Designing a minibinder against a Myxococcus DUF4476 protein

A loop phenylalanine, followed closely by two aspartates, stands out in this site on a DUF4476 domain-containing protein from Myxococcus. The binder is a helical protein of 91 residues. Every structure and outcome here comes from computation, and no binding has been measured.

Target sequence: MKALALAVALLTAAPSLAQDNNADKLRAPAPTAATTETEAAQKSEMTAEGADAAKFRAPPPGRPMPNYPGYEPGSGPNYPYPPNHTGTLVVLSREELTERLERMEELLEYLDERADRNTRTRLRRAQETLNTLMRQVSEAPLLATVMPRPQPPPPPREPVIRPMSQNAFGKLDDAIARENFNDDKLRVLYAGIHNNNFLCSQVAALLERFPFTNDKLNALRALKPRIIDPENHFILINLFKFSSDKKRAQEVLSQR

Starting binder: SMIKLIELLIKAVDRAEKLGLITSEDARRFKKELAQHKDEVASYGDDDFNPDSLYIAFLILKPFLKIAFKREFTDEEVKEVLNALIKIAEQ

Computed backbone of the complex, before any changes:
Amino acid sequence: MKALALAVALLTAAPSLAQDNNADKLRAPAPTAATTETEAAQKSEMTAEGADAAKFRAPPPGRPMPNYPGYEPGSGPNYPYPPNHTGTLVVLSREELTERLERMEELLEYLDERADRNTRTRLRRAQETLNTLMRQVSEAPLLATVMPRPQPPPPPREPVIRPMSQNAFGKLDDAIARENFNDDKLRVLYAGIHNNNFLCSQVAALLERFPFTNDKLNALRALKPRIIDPENHFILINLFKFSSDKKRAQEVLSQR
Amino acid sequence: SMIKLIELLIKAVDRAEKLGLITSEDARRFKKELAQHKDEVASYGDDDFNPDSLYIAFLILKPFLKIAFKREFTDEEVKEVLNALIKIAEQ
């Protein structure tokens, strides 16, 4: 026997439920309900309601929360790297420094012409060092291009905006589903949106918990500022059957 | 007709209240939702058993059965109750 058949008989029975205690057991269910209600409710019925919609209509499945572009700043392959140079930077006249280096070059050339073989090797290394230094001085950037005003602080990195986690979303959806009345469902929704952001697919799943268009639109109006993927608004519009309701949903989604 | 089904559900709520299975406050709230559903069906002019209207009835019936009989009902169980009510509404 099914508590189900008893429920149907009770809810649909004629007005004479209590009169006949002869052979018709179907007609006396009410007194027994008070004695068995706690045990019957514990059939541990899973809330596997996700398969329920195949007969009427399926709510959209919640999809995994993808990582959106704009992941955490500084997450690239950016290890601290020492600067190209070490030591204190100084400011010198390029023209004055070049003149002094040219005089030194002339001196090294004079000494190279008169050096013995052993000394010439060291002089050649000194000339190479001097030539490198002269090139560095001539190629060095001007002070105005490398030490301008203090850098403006980098703009604050915008926080990465993420949708509600799959676990937290499941808890919110379950909390709404457990409420027995639509106005209580809305109250739970309003409490659950604080400090959270949502994908359109998540919003669609939540809206399926509300049977009436006005309740869906009220829920949508509350959720709209927290949608992070507005390119998917069409999912939400397609939840509504009639073109007038689709237009109302579009108006809600287009509001600031 | 969907209107007859909704009226049958309203009568079921009244009967459950009289039997003490639900409170008067819960009965009032269920009847409010059923009245809203009835008004929507009437305003759309589609009194046939269509999937969208049946889904709304299902969403109201499931918590009603939970409260009245103090147990969770599976979606299949609720659909069986709804189908039985549909057959009665067609008489």

That phenylalanine, Phe181, meets binder helices 2 and 3, as does target Phe212. Binder helices 1 and 4 lie against the target's leucine-rich N-terminal helix. Each variant makes replacements in the parent, the best binder so far, and is compared with it.

1. In L21R/D75N/E77Q, binder Glu77 starts against target Leu4, while Leu21 and Asp75 have no steady partner. The variant scores level with the parent and is not kept. Gln77 still meets Leu4, suggesting that this contact needs no charge. Arg21 grazes target Leu10, the binder shifts, and its Asp52 loses a salt bridge to target Lys241.

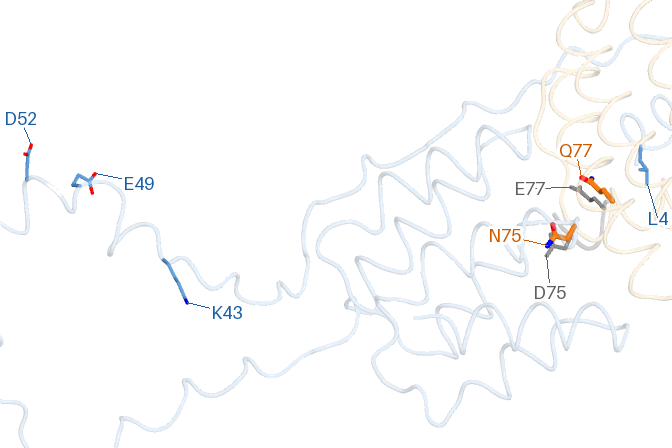
E77Q and D75N with target Leu4, Lys43, Glu49 and Asp52; old side chains are gray, new ones orange and target residues blue. In every panel, a dashed line is a polar contact in that particular model; the text goes by what most predictions agree on, which may be fewer bonds.

2. S43E/Y44K replaces Ser43, which has no stable contact, and Tyr44, which rests on target Phe242 and hydrogen-bonds to Asp245. The pair is predicted to be tolerated, without gain, so the parent stays. In a shifted pose, Lys44 retains Phe242 and forms a salt bridge with Asp245, apparently an even trade. Glu43 remains free.

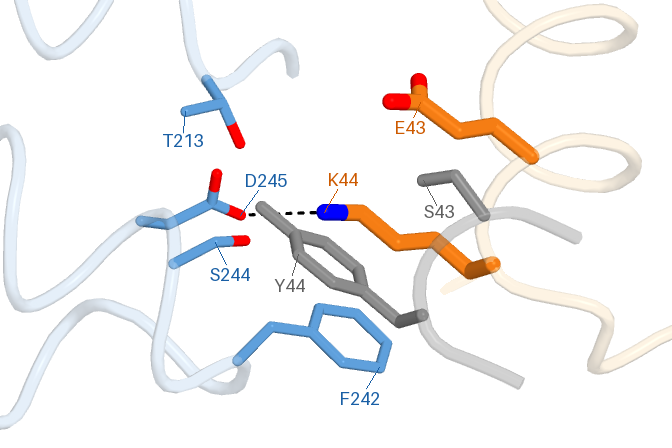
Y44K and S43E with target Phe242 and Asp245.

3. R29N/P63Y/T74H alters Arg29, which lies on target Phe181 and pairs with Asp183 and Asp184; Pro63, which touches target Asn180; and the uninvolved loop residue Thr74. It scores far below the parent. No reliable binding arrangement emerges. Asparagine lacks arginine's reach and charge, a plausible cause, though the other replacements may contribute.

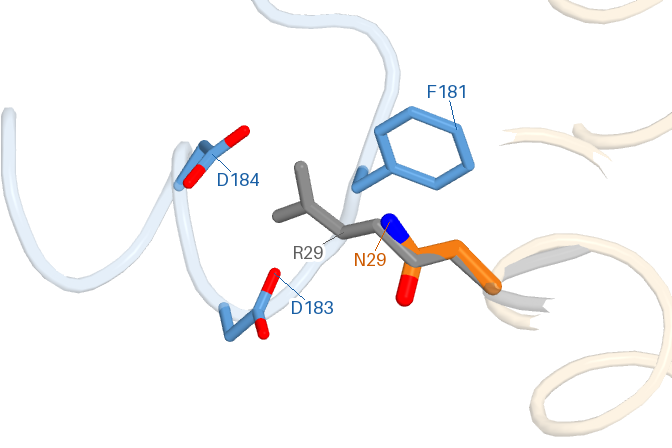
R29N, overlaid on the parent's pose, with target Phe181, Asp183 and Asp184.

4. Q36T/L59M changes Gln36 in helix 2, against target Phe212, and Leu59 in helix 3, against target Pro211. This combination is predicted to be advantageous and becomes the parent. The pose adjusts, Thr36 keeps Phe212, and Met59 spans target Arg209, Phe210 and Pro211. Flexible methionine may follow this surface better than branched leucine, but neither replacement is tested alone.

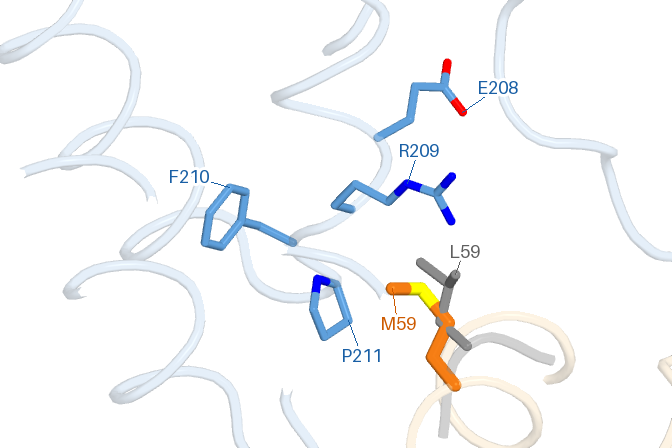
L59M with target Glu208, Arg209, Phe210 and Pro211.

5. H37Y/P63N replaces His37, a neighbor of target Phe212, and Pro63, beside target Asn180. The result falls far below the parent. Both contacts survive, and Asn63 adds a hydrogen bond to the Asn180 backbone. The binder moves, gaining contacts elsewhere while its Glu80 and Val81 leave target Leu4 and Val8. Removing proline might reshape helix 3, but the contacts do not explain so large a drop.

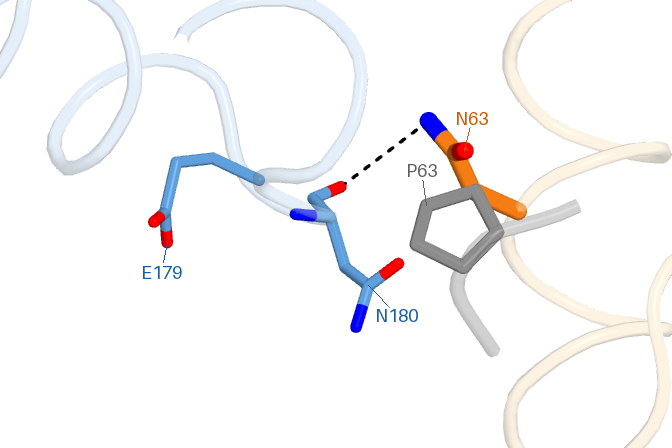
P63N with target Glu179 and Asn180.

6. In E33L/I56N/I67V, the original Glu33 touches target Phe181, Asn182 and Phe212 and hydrogen-bonds to the Asn182 backbone. Ile56 covers target Pro211 and Phe212, and Ile67 meets Asn180 and Phe181. The set is predicted to be severely damaging. In the altered pose, Leu33 keeps only Phe181 and Val67 scarcely reaches Asn180, although binder Tyr55 gains a hydrogen bond to the target's Glu208 backbone. Losing the Asn182 bond and setting polar Asn56 against nonpolar rings may both be costly.

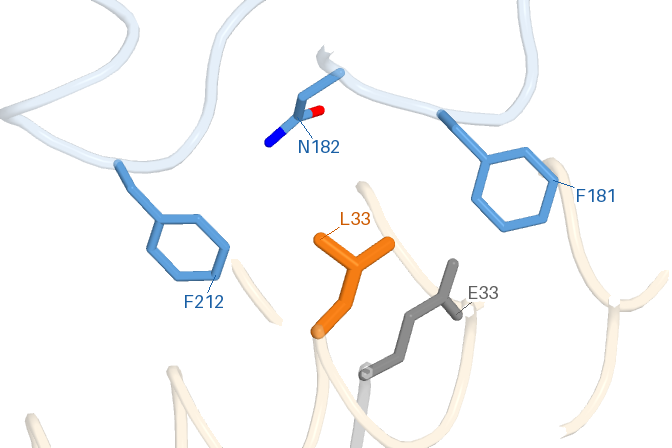
E33L with target Phe181, Asn182 and Phe212.

7. E33F/I56V again replaces Glu33, bonded to target Asn182, and Ile56, on target Pro211 and Phe212. It scores below the parent. Val56 keeps both partners, and Phe33 lies against Asn182, Pro211 and Phe212, but the backbone hydrogen bond is gone, as is binder Tyr44's bond to target Asp245. Nonpolar bulk seems a poor substitute for glutamate, although valine may share the cost.

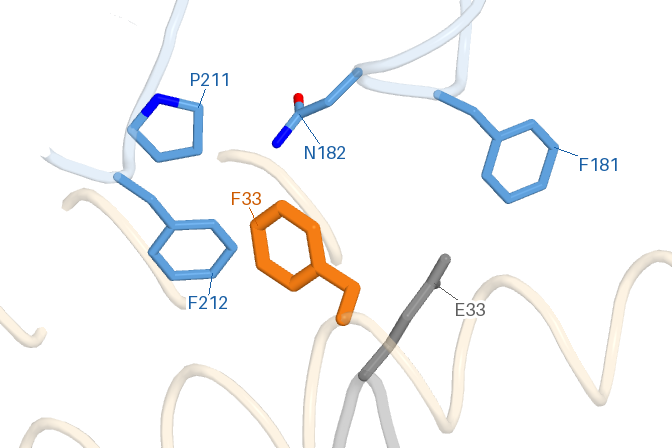
E33F with target Phe181, Asn182, Pro211 and Phe212.

8. R29K/E40D/I56L exchanges Arg29, on target Phe181 and the two aspartates; Glu40, on target Phe212; and Ile56, on Pro211 and Phe212. Though chemically conservative, the variant scores far below the parent. Lys29 keeps Phe181 but neither salt bridge, Asp40 hardly reaches Phe212, and Leu56 retains its partners. As the binder shifts, its Lys32 pairs with target Asp183 and its Met59 leaves Arg209. Arginine's broad guanidinium group may bridge the aspartates in a way lysine cannot.

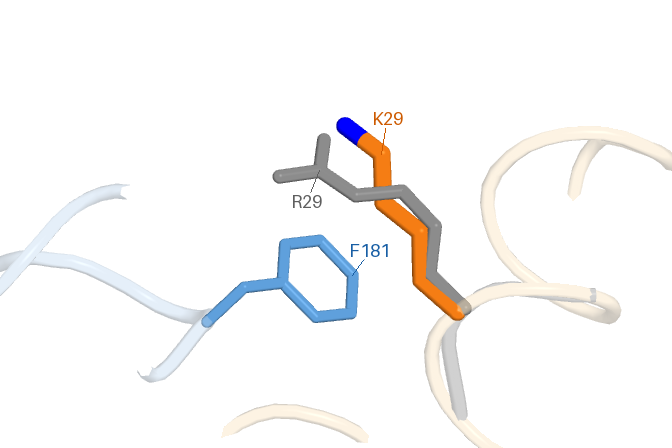
R29K with target Phe181, the parent overlaid on the new pose.

9. E77Q/K79D concerns helix 4, where Glu77 touches target Leu4 and Lys79 has no regular partner. The prediction is essentially unchanged, and the parent stands. Gln77 preserves the contact, again suggesting that the charge is dispensable, while Asp79 only brushes target Leu26 and Arg27.

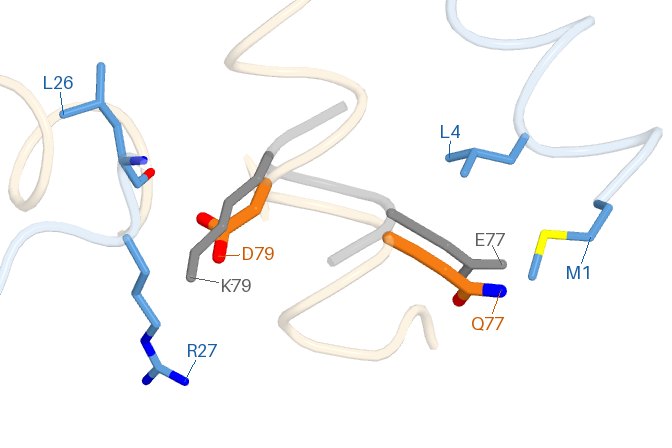
K79D and E77Q with target Leu4, Leu26 and Arg27.

10. R29M/F30M replaces two neighbors of target Phe181, one of which, Arg29, also bridges Asp183 and Asp184. It is predicted to be highly damaging. The binder can no longer be placed with confidence. Methionine offers neither a charge nor an aromatic ring, and either loss could matter.

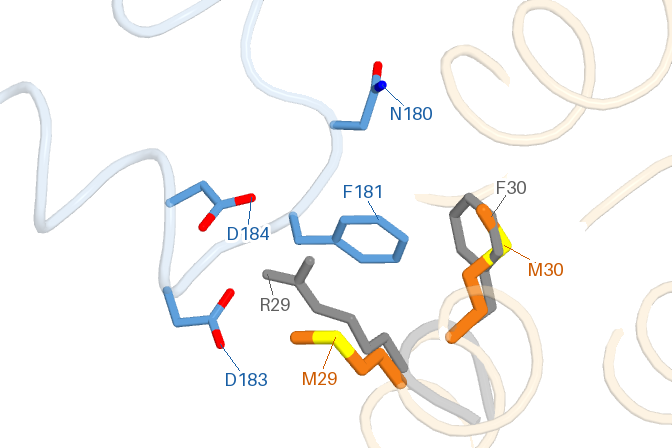
R29M and F30M, overlaid on the parent's pose, with target Phe181, Asp183 and Asp184.

11. H37Y/K66E/K79W changes His37, against target Phe212; Lys66, in marginal contact with target Arg178 and Asn180; and the free Lys79. The variant scores below the parent. Tyr37 still meets Phe212, but Glu66 and Trp79 find no steady partner, and a shift takes binder Ile67 off target Phe181. Both Tyr37 variants fare poorly, so the larger ring may fit badly, though it is never tested alone.

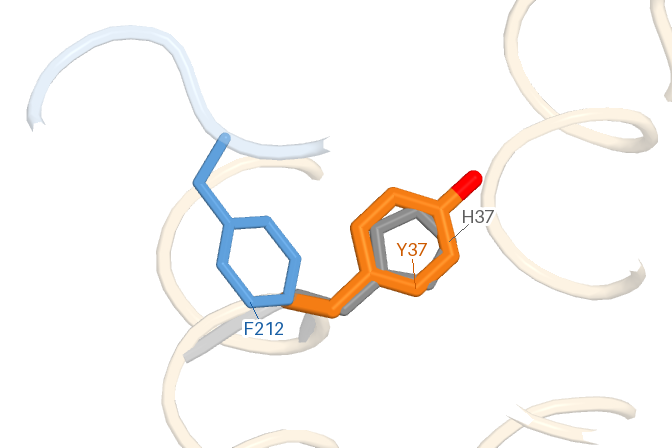
H37Y with target Phe212, the parent overlaid on the new pose.

12. In R15H/A16V/D26S, Arg15 initially hydrogen-bonds to the target's Leu10 backbone and touches Leu11, Ala16 grazes Leu11, and Asp26 rests on target Phe181. These replacements are predicted to be tolerated but bring no gain and are dropped. His15 lies on Leu10, Val16 loses contact, and Ser26 just skims Phe181. A shift brings binder Leu85 onto Leu11, perhaps compensating.

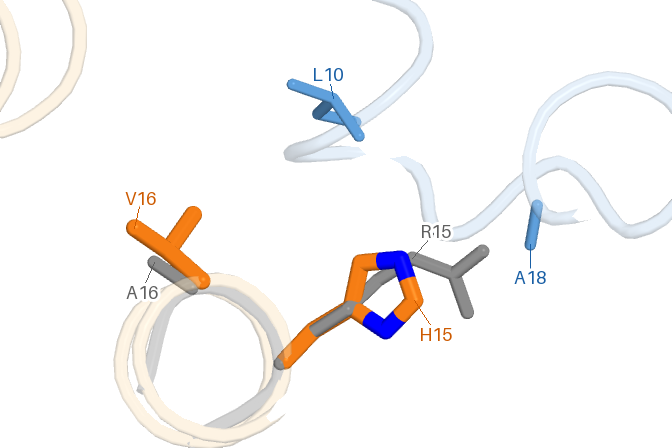
R15H and A16V with target Leu10 and Ala18, the parent overlaid on the new pose.

13. I10V/Y55K/E80I replaces Ile10, which has no lasting target contact; Tyr55, at the edge of target Glu208; and Glu80, against target Leu4. It scores above the parent and takes its place. The pose shifts and Lys55 forms a salt bridge with Glu208, while Ile80 only brushes Leu4 and Val10 stays uninvolved. The new charge pair is the likeliest explanation, although its effect cannot be separated from the others.

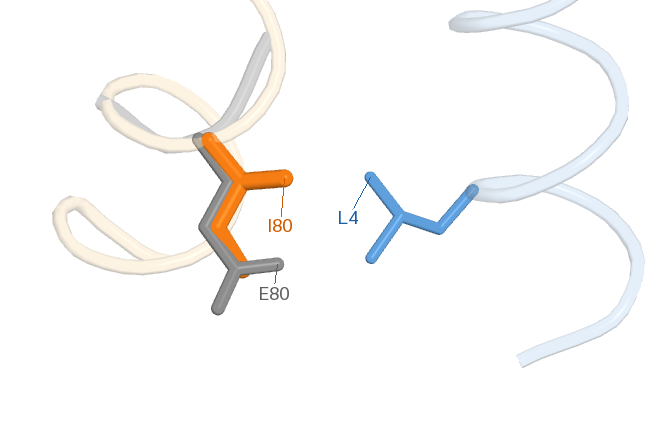
E80I with target Leu4, the previous parent overlaid on the new pose.

14. K32R/K38R/E90L changes two lysines in helix 2 and a glutamate in helix 4, none in steady contact with the target. The variant scores about the same as the parent, which is retained. The new side chains also stay out of the interface, which probably explains the neutral result.

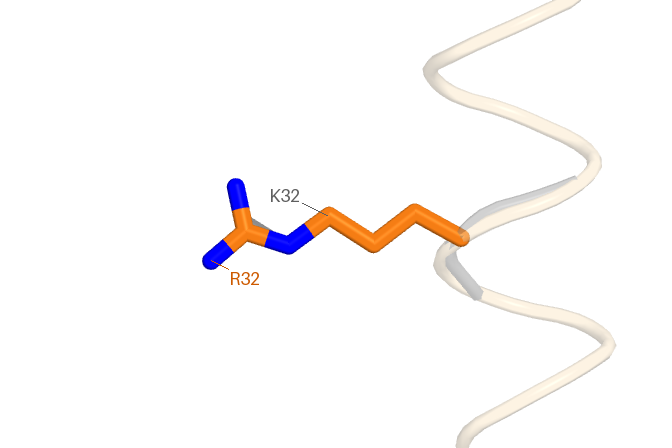
K32R, the parent overlaid on the new pose, with no target residue near enough to draw.

The best design is variant 13, which carries I10V/Q36T/Y55K/L59M/E80I. It scores far above the starting binder, and its interface is predicted with confidence.

Final binder: SMIKLIELLVKAVDRAEKLGLITSEDARRFKKELATHKDEVASYGDDDFNPDSLKIAFMILKPFLKIAFKREFTDEEVKIVLNALIKIAEQ

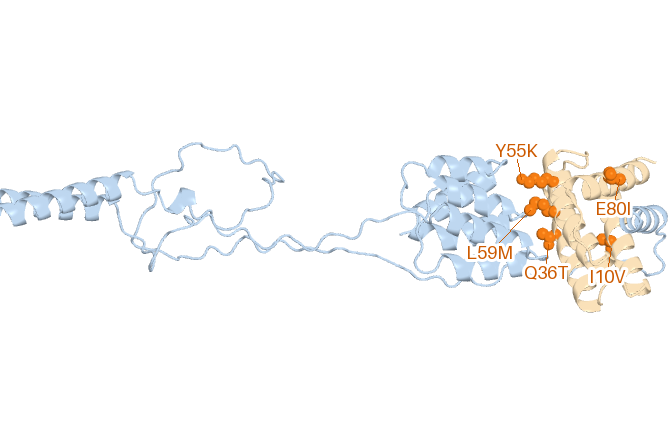
The final complex, with the target pale blue, the binder pale orange and side chains that differ from the start as orange spheres.

The predictions favor a binder that surrounds the target's loop phenylalanines and satisfies the polar groups nearby. At target Phe181, that means binder Arg29 bridging the two aspartates, Glu33 accepting a hydrogen bond from the target's Asn182 backbone, and nonpolar packing from binder Phe30 and Ile67. Around target Pro211 and Phe212, the favored binder has hydrophobic Ile56 and Met59, bordered by Thr36, His37 and Glu40, with a positive Lys55 facing target Glu208.

Binder position 44 accepts tyrosine or lysine opposite target Asp245, and positions 15 and 77, along the target's N-terminal helix, also allow some change. The predictions argue against replacing binder Arg29, even with lysine, or making position 33 nonpolar. They also suggest keeping His37, Ile56 and Pro63, though each of these cautions rests on combined replacements.